The surface of the target that the binder covered ran from an exposed tryptophan, across a strand rich in acidic residues, to a short helix and the acidic tail beyond it. The target was a DUF2442 domain-containing protein from Clostridiales Family XVII Incertae Sedis, possibly a single domain of it, and the binder was a 124-residue nanobody.

Target sequence: MPKATAIRFEEDRVVFALTNGGELAFPLTDFPRLRNATPEQRAQGKLVWGGTAARWDEIDEDISIQQLLTGED

Starting nanobody: QVQLQQSGGGLVQAGGSLRLSCAASGRTSSIVNVGWFRQAPGKEREFVGGINLILNDPTYADSVRGRFTISRDDAKATVYLQMNSLKPEDTAVYYCATLVPRPGTRFGSARSIWGQGTQVTVSS

Predicted structure:
Amino acid sequence: MPKATAIRFEEDRVVFALTNGGELAFPLTDFPRLRNATPEQRAQGKLVWGGTAARWDEIDEDISIQQLLTGED
Amino acid sequence: QVQLQQSGGGLVQAGGSLRLSCAASGRTSSIVNVGWFRQAPGKEREFVGGINLILNDPTYADSVRGRFTISRDDAKATVYLQMNSLKPEDTAVYYCATLVPRPGTRFGSARSIWGQGTQVTVSS
Repeated sequence: MPKATAIRFEEDRVVFALTNGGELAFPLTDFPRLRNATPEQRAQGKLVWGGTAARWDEIDEDISIQQLLTGED
Repeated sequence: QVQLQQSGGGLVQAGGSLRLSCAASGRTSSIVNVGWFRQAPGKEREFVGGINLILNDPTYADSVRGRFTISRDDAKATVYLQMNSLKPEDTAVYYCATLVPRPGTRFGSARSIWGQGTQVTVSS
């Protein structure tokens, strides 16, 4: 299963670069804590769980890359 | 309302083995992953390995690859960390954790739930 290698933000999306060379991109409306965060807070995201998740400590948000890849609701 | 209860730590000689347990209680149906972490004195907590329970897909940190194995017993809602060929540098407090989905959000948005920690000490 691919893992994230980088996090970046576009105008209205969060984007995860993956080990397989692909990317996952999602609208910020999917993640209200990120949508409501300042650019400085968004920039604090770090890869955790060996690249299978991302964490923003100040806004207390975790995003599971594995859950995003499975598409489970 | 998910809780993780850890067990199985202790003192072992170098080259030995231990198995750690992470037993879930409460709304265990929300547990779709388990990760193992460790923290040695004066160091930051580091990832050891984890498992995606839906895909049964483990991931390991390079420092433990080939020595540690994650397994599960679904009937007991328990995940194990089998630690073989232990070295003094494996000495740490070990934690298990899970990422539970946040209600009312897209699947993928989560919060962390942590076990209480268990000490593993490897003597030379």

Residues were numbered sequentially along each chain, not by an antibody scheme. All structures and binding changes came from a computational model, and none was measured. Each round made one swap in the nanobody and was compared with the best design so far, initially the starting sequence.

The first round made G108N in CDR3, where the glycine backbone had hydrogen-bonded to the backbone of target S64 and to Q67. The variant was predicted to underperform the starting design by a wide margin and was dropped. Asparagine touched target F31 and L68, but both hydrogen bonds disappeared, and binder R106 and S109 lost aromatic contacts. A side chain here probably pushed the loop out of register.

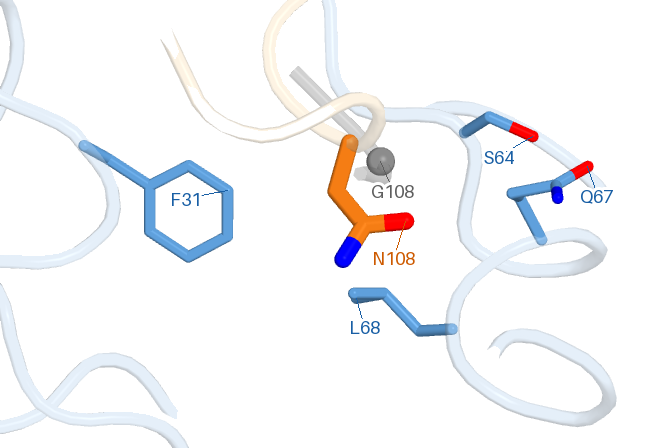
G108N with target F31, S64, Q67 and L68, showing the old side chain in gray, the new one in orange and target residues in blue. Here and below, any dashes link polar atoms that lie close in one sampled model; a bond that most other predictions lack is treated as absent in the text.

Round 2 made F107I, replacing a CDR3 ring that lay against target Q67, E72 and D73. The change left predicted affinity about the same and was not kept. Isoleucine touched target Q67 and G71, suggesting that this position did not require a ring.

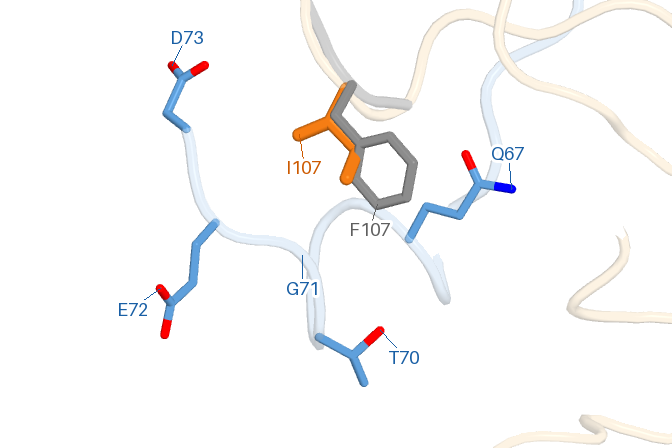
F107I with target Q67 and residues T70 to D73.

Round 3 made R102W in CDR3. The arginine had formed a salt bridge with target E61 and a hydrogen bond to the D60 backbone, while resting against the like-charged R33. The swap was predicted to be very harmful to binding and was discarded. Tryptophan only grazed target R33, and the loss of both polar links was the likely cause.

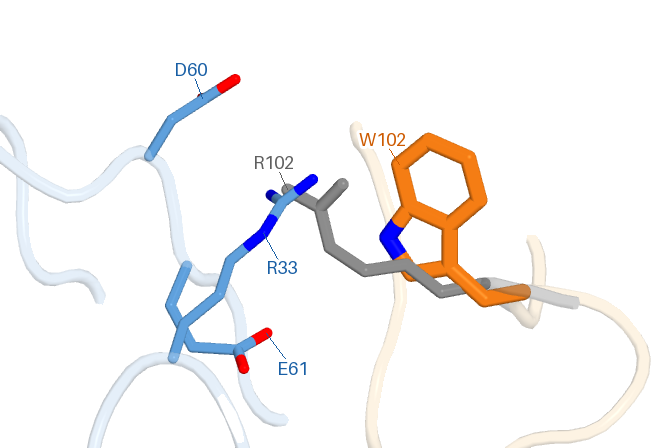
R102W with target R33, D60 and E61.

Round 4 made L99F, at a CDR3 leucine in contact with target W49 and D62. In the prediction it fell far behind the best design so far and was dropped. The model could not place this variant reliably, so no contacts were available to explain the loss.

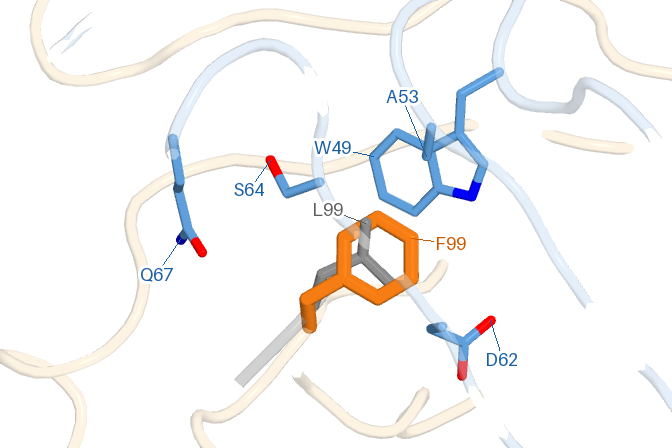
L99F with target W49, A53, D62, S64 and Q67.

Round 5 made A110V in CDR3, where alanine had contributed only a backbone hydrogen bond with target D62. The change increased predicted affinity and was carried forward. Valine kept that bond and added side-chain contact with target D62 and S64. Binder R102 gained a salt bridge to target D62 while nearing the like-charged R55, and binder L99, R106 and S109 lost some packing. Valine favors extended backbones and may have steadied the pairing with the target strand while covering it better.

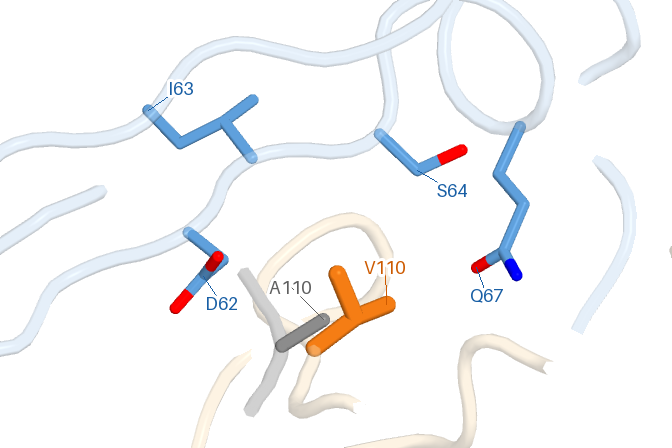
A110V with target D62, I63, S64 and Q67.

Round 6 made L99A, shortening a leucine that now rested on target W49 alone. For binding, this was predicted to be severely harmful, and leucine stayed. No dependable pose emerged, although a methyl group would be expected to cover much less of the tryptophan.

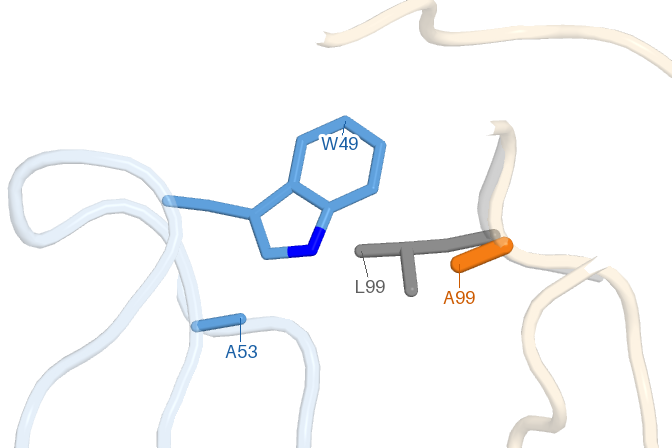
L99A, laid onto the earlier design's pose, with target W49 and A53.

Round 7 made V34T in CDR1, where valine had only brushed target W49. The variant roughly matched the best design so far in predicted binding and was not kept. Threonine stayed equally marginal. Binder V32, N33 and L55 gained contacts with target Q67, Q66 and T70, respectively, without evident benefit.

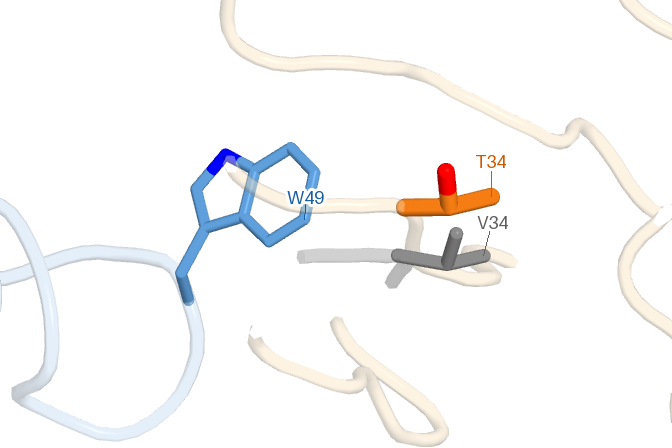
V34T with target W49.

Round 8 made T59I, at a CDR2 threonine lying against target K3. The change made little difference to predicted affinity and was set aside. Isoleucine kept the same contact, so the hydroxyl appeared dispensable.

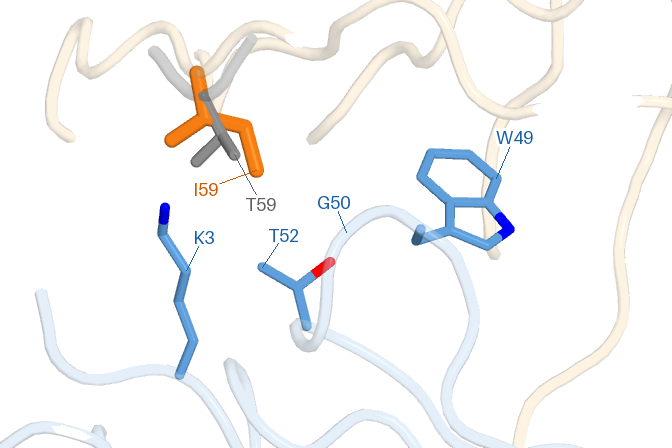
T59I with target K3, W49, G50 and T52.

Round 9 made L99G, removing the side chain that met target W49. The swap was computed to be highly damaging to binding and was rejected. The pose was again uncertain. As with alanine, lost cover for the tryptophan was a plausible cause, and glycine may also have loosened the loop.

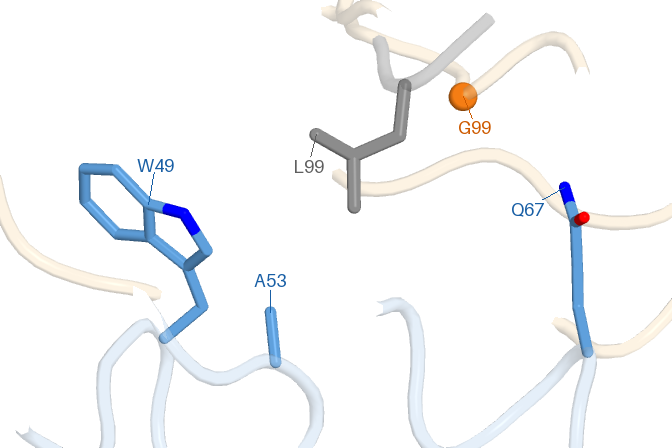
L99G with target W49, A53 and Q67.

Round 10 made G108L, at the glycine paired with the backbone of target S64. The variant was predicted to perform far below the best design so far and was dropped. Leucine reached target D30, F31 and L68 but lost the backbone bond. Polar and nonpolar replacements had now behaved alike, suggesting that the close backbone approach depended on glycine.

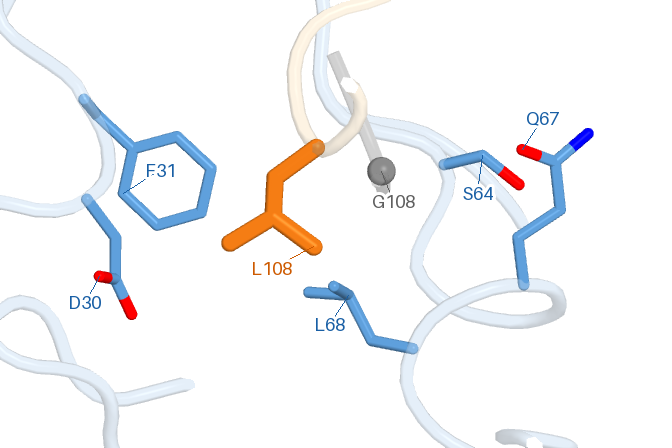
G108L with target D30, F31, S64, Q67 and L68.

Round 11 made N52Y in CDR2, where asparagine had touched and hydrogen-bonded to target Q66. The change raised predicted affinity and was retained alongside A110V. Tyrosine spread across target M1, Q66, Q67 and T70, with hydrogen bonds to T70 and the Q66 backbone. Binder V32, N33 and L55 gained the same contacts that had brought no benefit in round 7. The likelier cause was therefore the tyrosine itself, which combined a broad ring with a hydroxyl suited to this polar helix.

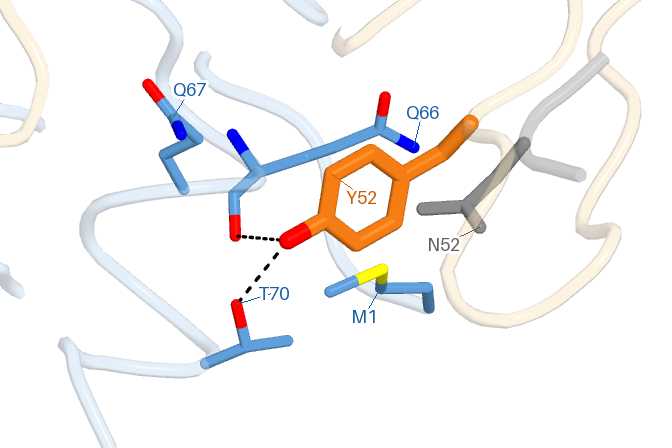
N52Y with target M1, Q66, Q67 and T70.

Round 12 made F107M, with the phenylalanine now lying against target Q67, G71 and E72. For predicted binding the swap was inconsequential, and it was not kept. Methionine touched the same residues, supporting the view that various sizeable nonpolar side chains could serve here.

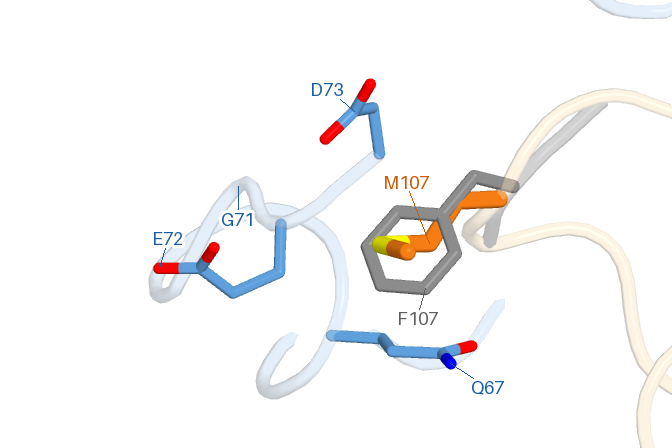
F107M with target Q67, G71, E72 and D73.

Round 13 made L99Y, again at the leucine on target W49. The variant underperformed the best design so far in the prediction and was dropped. Tyrosine hydrogen-bonded to target W49 and also reached A53, D62 and S64, but binder N33, Y52 and L55 lost contacts around target Q66 to T70. Together with L99F, this suggested that a ring was too bulky to let the rest of the interface seat properly.

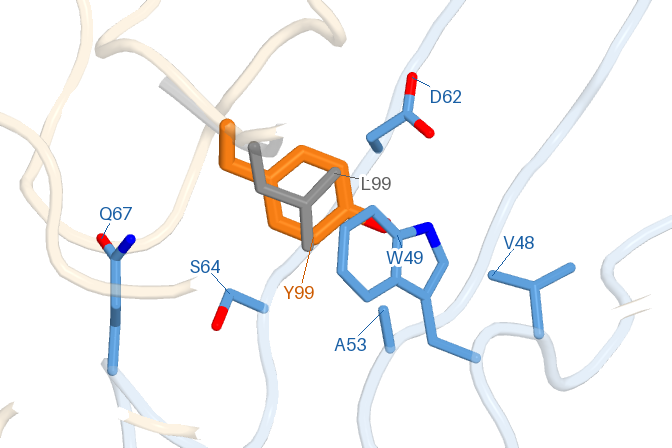
L99Y with target V48, W49, A53, D62, S64 and Q67.

Round 14 made V32Q in CDR1, where valine leaned on target Q67. The change decreased predicted affinity, so valine stayed. Glutamine made only glancing contact with that residue, probably because a flexible polar chain fitted less snugly than a compact branched one.

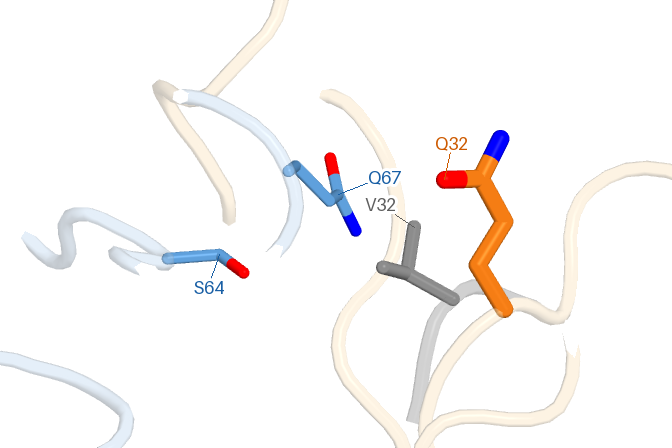
V32Q with target S64 and Q67.

Round 15 made V110E, at the valine that paired with the target D62 backbone and covered D62, I63 and S64. The swap was predicted to harm binding greatly and was discarded. Glutamate kept the backbone bond but lost target I63. Binder N33, L55 and A97 also lost contacts, while L99 and S109 regained some. Placing a negative charge beside the target's acidic strand was the likely problem.

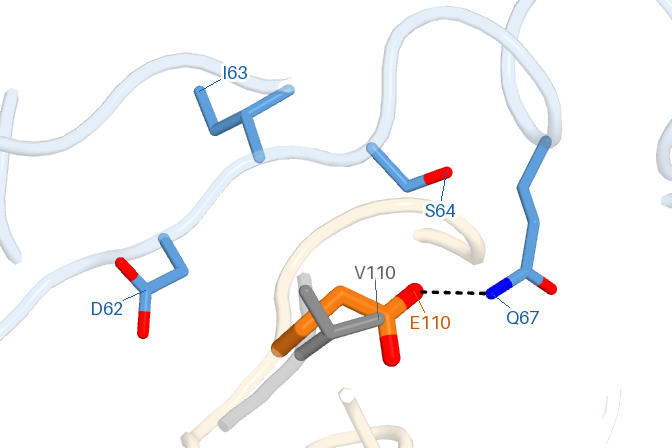
V110E with target D62, I63, S64 and Q67.

Round 16 made D57Y in CDR2, where aspartate had scarcely reached target M1 and Q66. Predicted binding stayed about level with the best design so far, and the swap was not kept. Tyrosine lay against target M1 and hydrogen-bonded to its backbone. Binder N33 gained a bond to target S64, and binder T59 shifted from target K3 to T52. The contacts did not explain the lack of gain, though a chain terminus may be too mobile to offer much support.

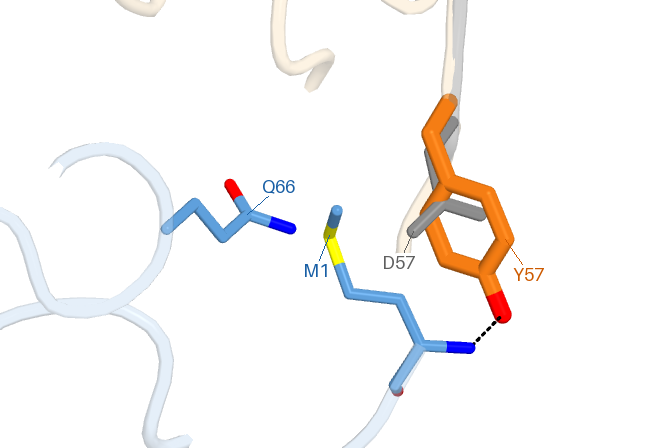
D57Y with target M1 and Q66.

Round 17 made R102Y, replacing an arginine that by then formed salt bridges with target D60, E61 and D62. The change lowered predicted affinity and was rejected. Tyrosine touched and hydrogen-bonded to target R33, but the salt bridges vanished, as did the bond from binder S109 to target E61. As with tryptophan, the acidic cluster seemed to matter more than relief from nearby positive charge.

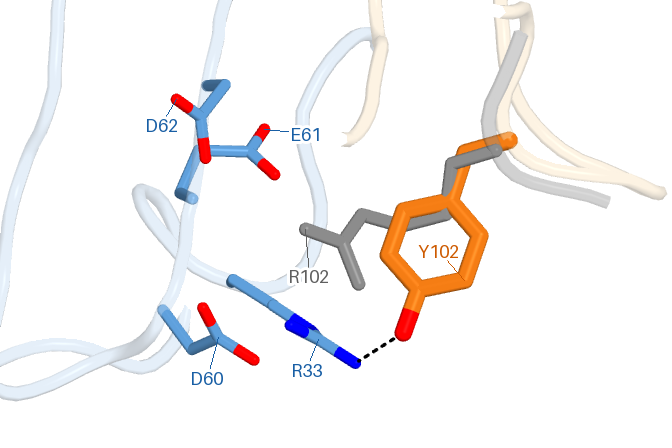
R102Y with target R33, D60, E61 and D62.

Round 18 made I54R, at a CDR2 isoleucine with no consistent target contact. The swap was predicted to benefit binding and was kept. Arginine formed a salt bridge with target D73 and hydrogen bonds to T70 and the G71 backbone. Its length and charge apparently brought the acidic tail within reach of a previously idle position.

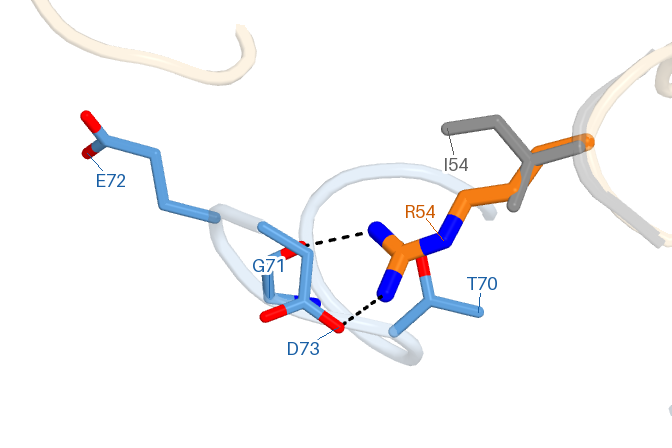
I54R with target T70, G71, E72 and D73.

The best design overall carried N52Y, I54R and A110V. It was predicted to bind far better than the starting nanobody, with a confidently modelled interface.

Final sequence: QVQLQQSGGGLVQAGGSLRLSCAASGRTSSIVNVGWFRQAPGKEREFVGGIYLRLNDPTYADSVRGRFTISRDDAKATVYLQMNSLKPEDTAVYYCATLVPRPGTRFGSVRSIWGQGTQVTVSS

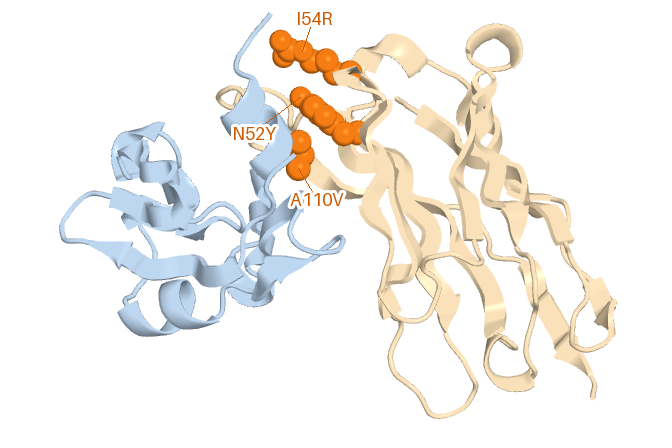
The final complex, with the target in pale blue, the binder in pale orange and the side chains that differ from the start as orange spheres.

The predictions favored a binder that enclosed target W49 and paired backbone to backbone with target D62 and S64. Around the tryptophan, binder L99 was preferred to both smaller and aromatic replacements, and was joined by N33, F37, F47 and A97, which were not varied. The backbone pairing favored glycine at binder position 108 and a compact, branched, nonpolar side chain at 110.

The target's acidic patches favored arginine, at binder position 102 for D60 to D62 and at 54 for D73, while the untested binder R106 paired with target D30. The target helix around Q66 to T70 was best served by tyrosine at binder position 52 and valine at 32. Binder positions 34, 57, 59 and 107 tolerated the swaps tried without gaining from them. The predictions argued against adding a side chain at 108, resizing L99, placing an acid at 110, making 32 long and polar, or trading R102 for a ring, even where a swap created new contacts.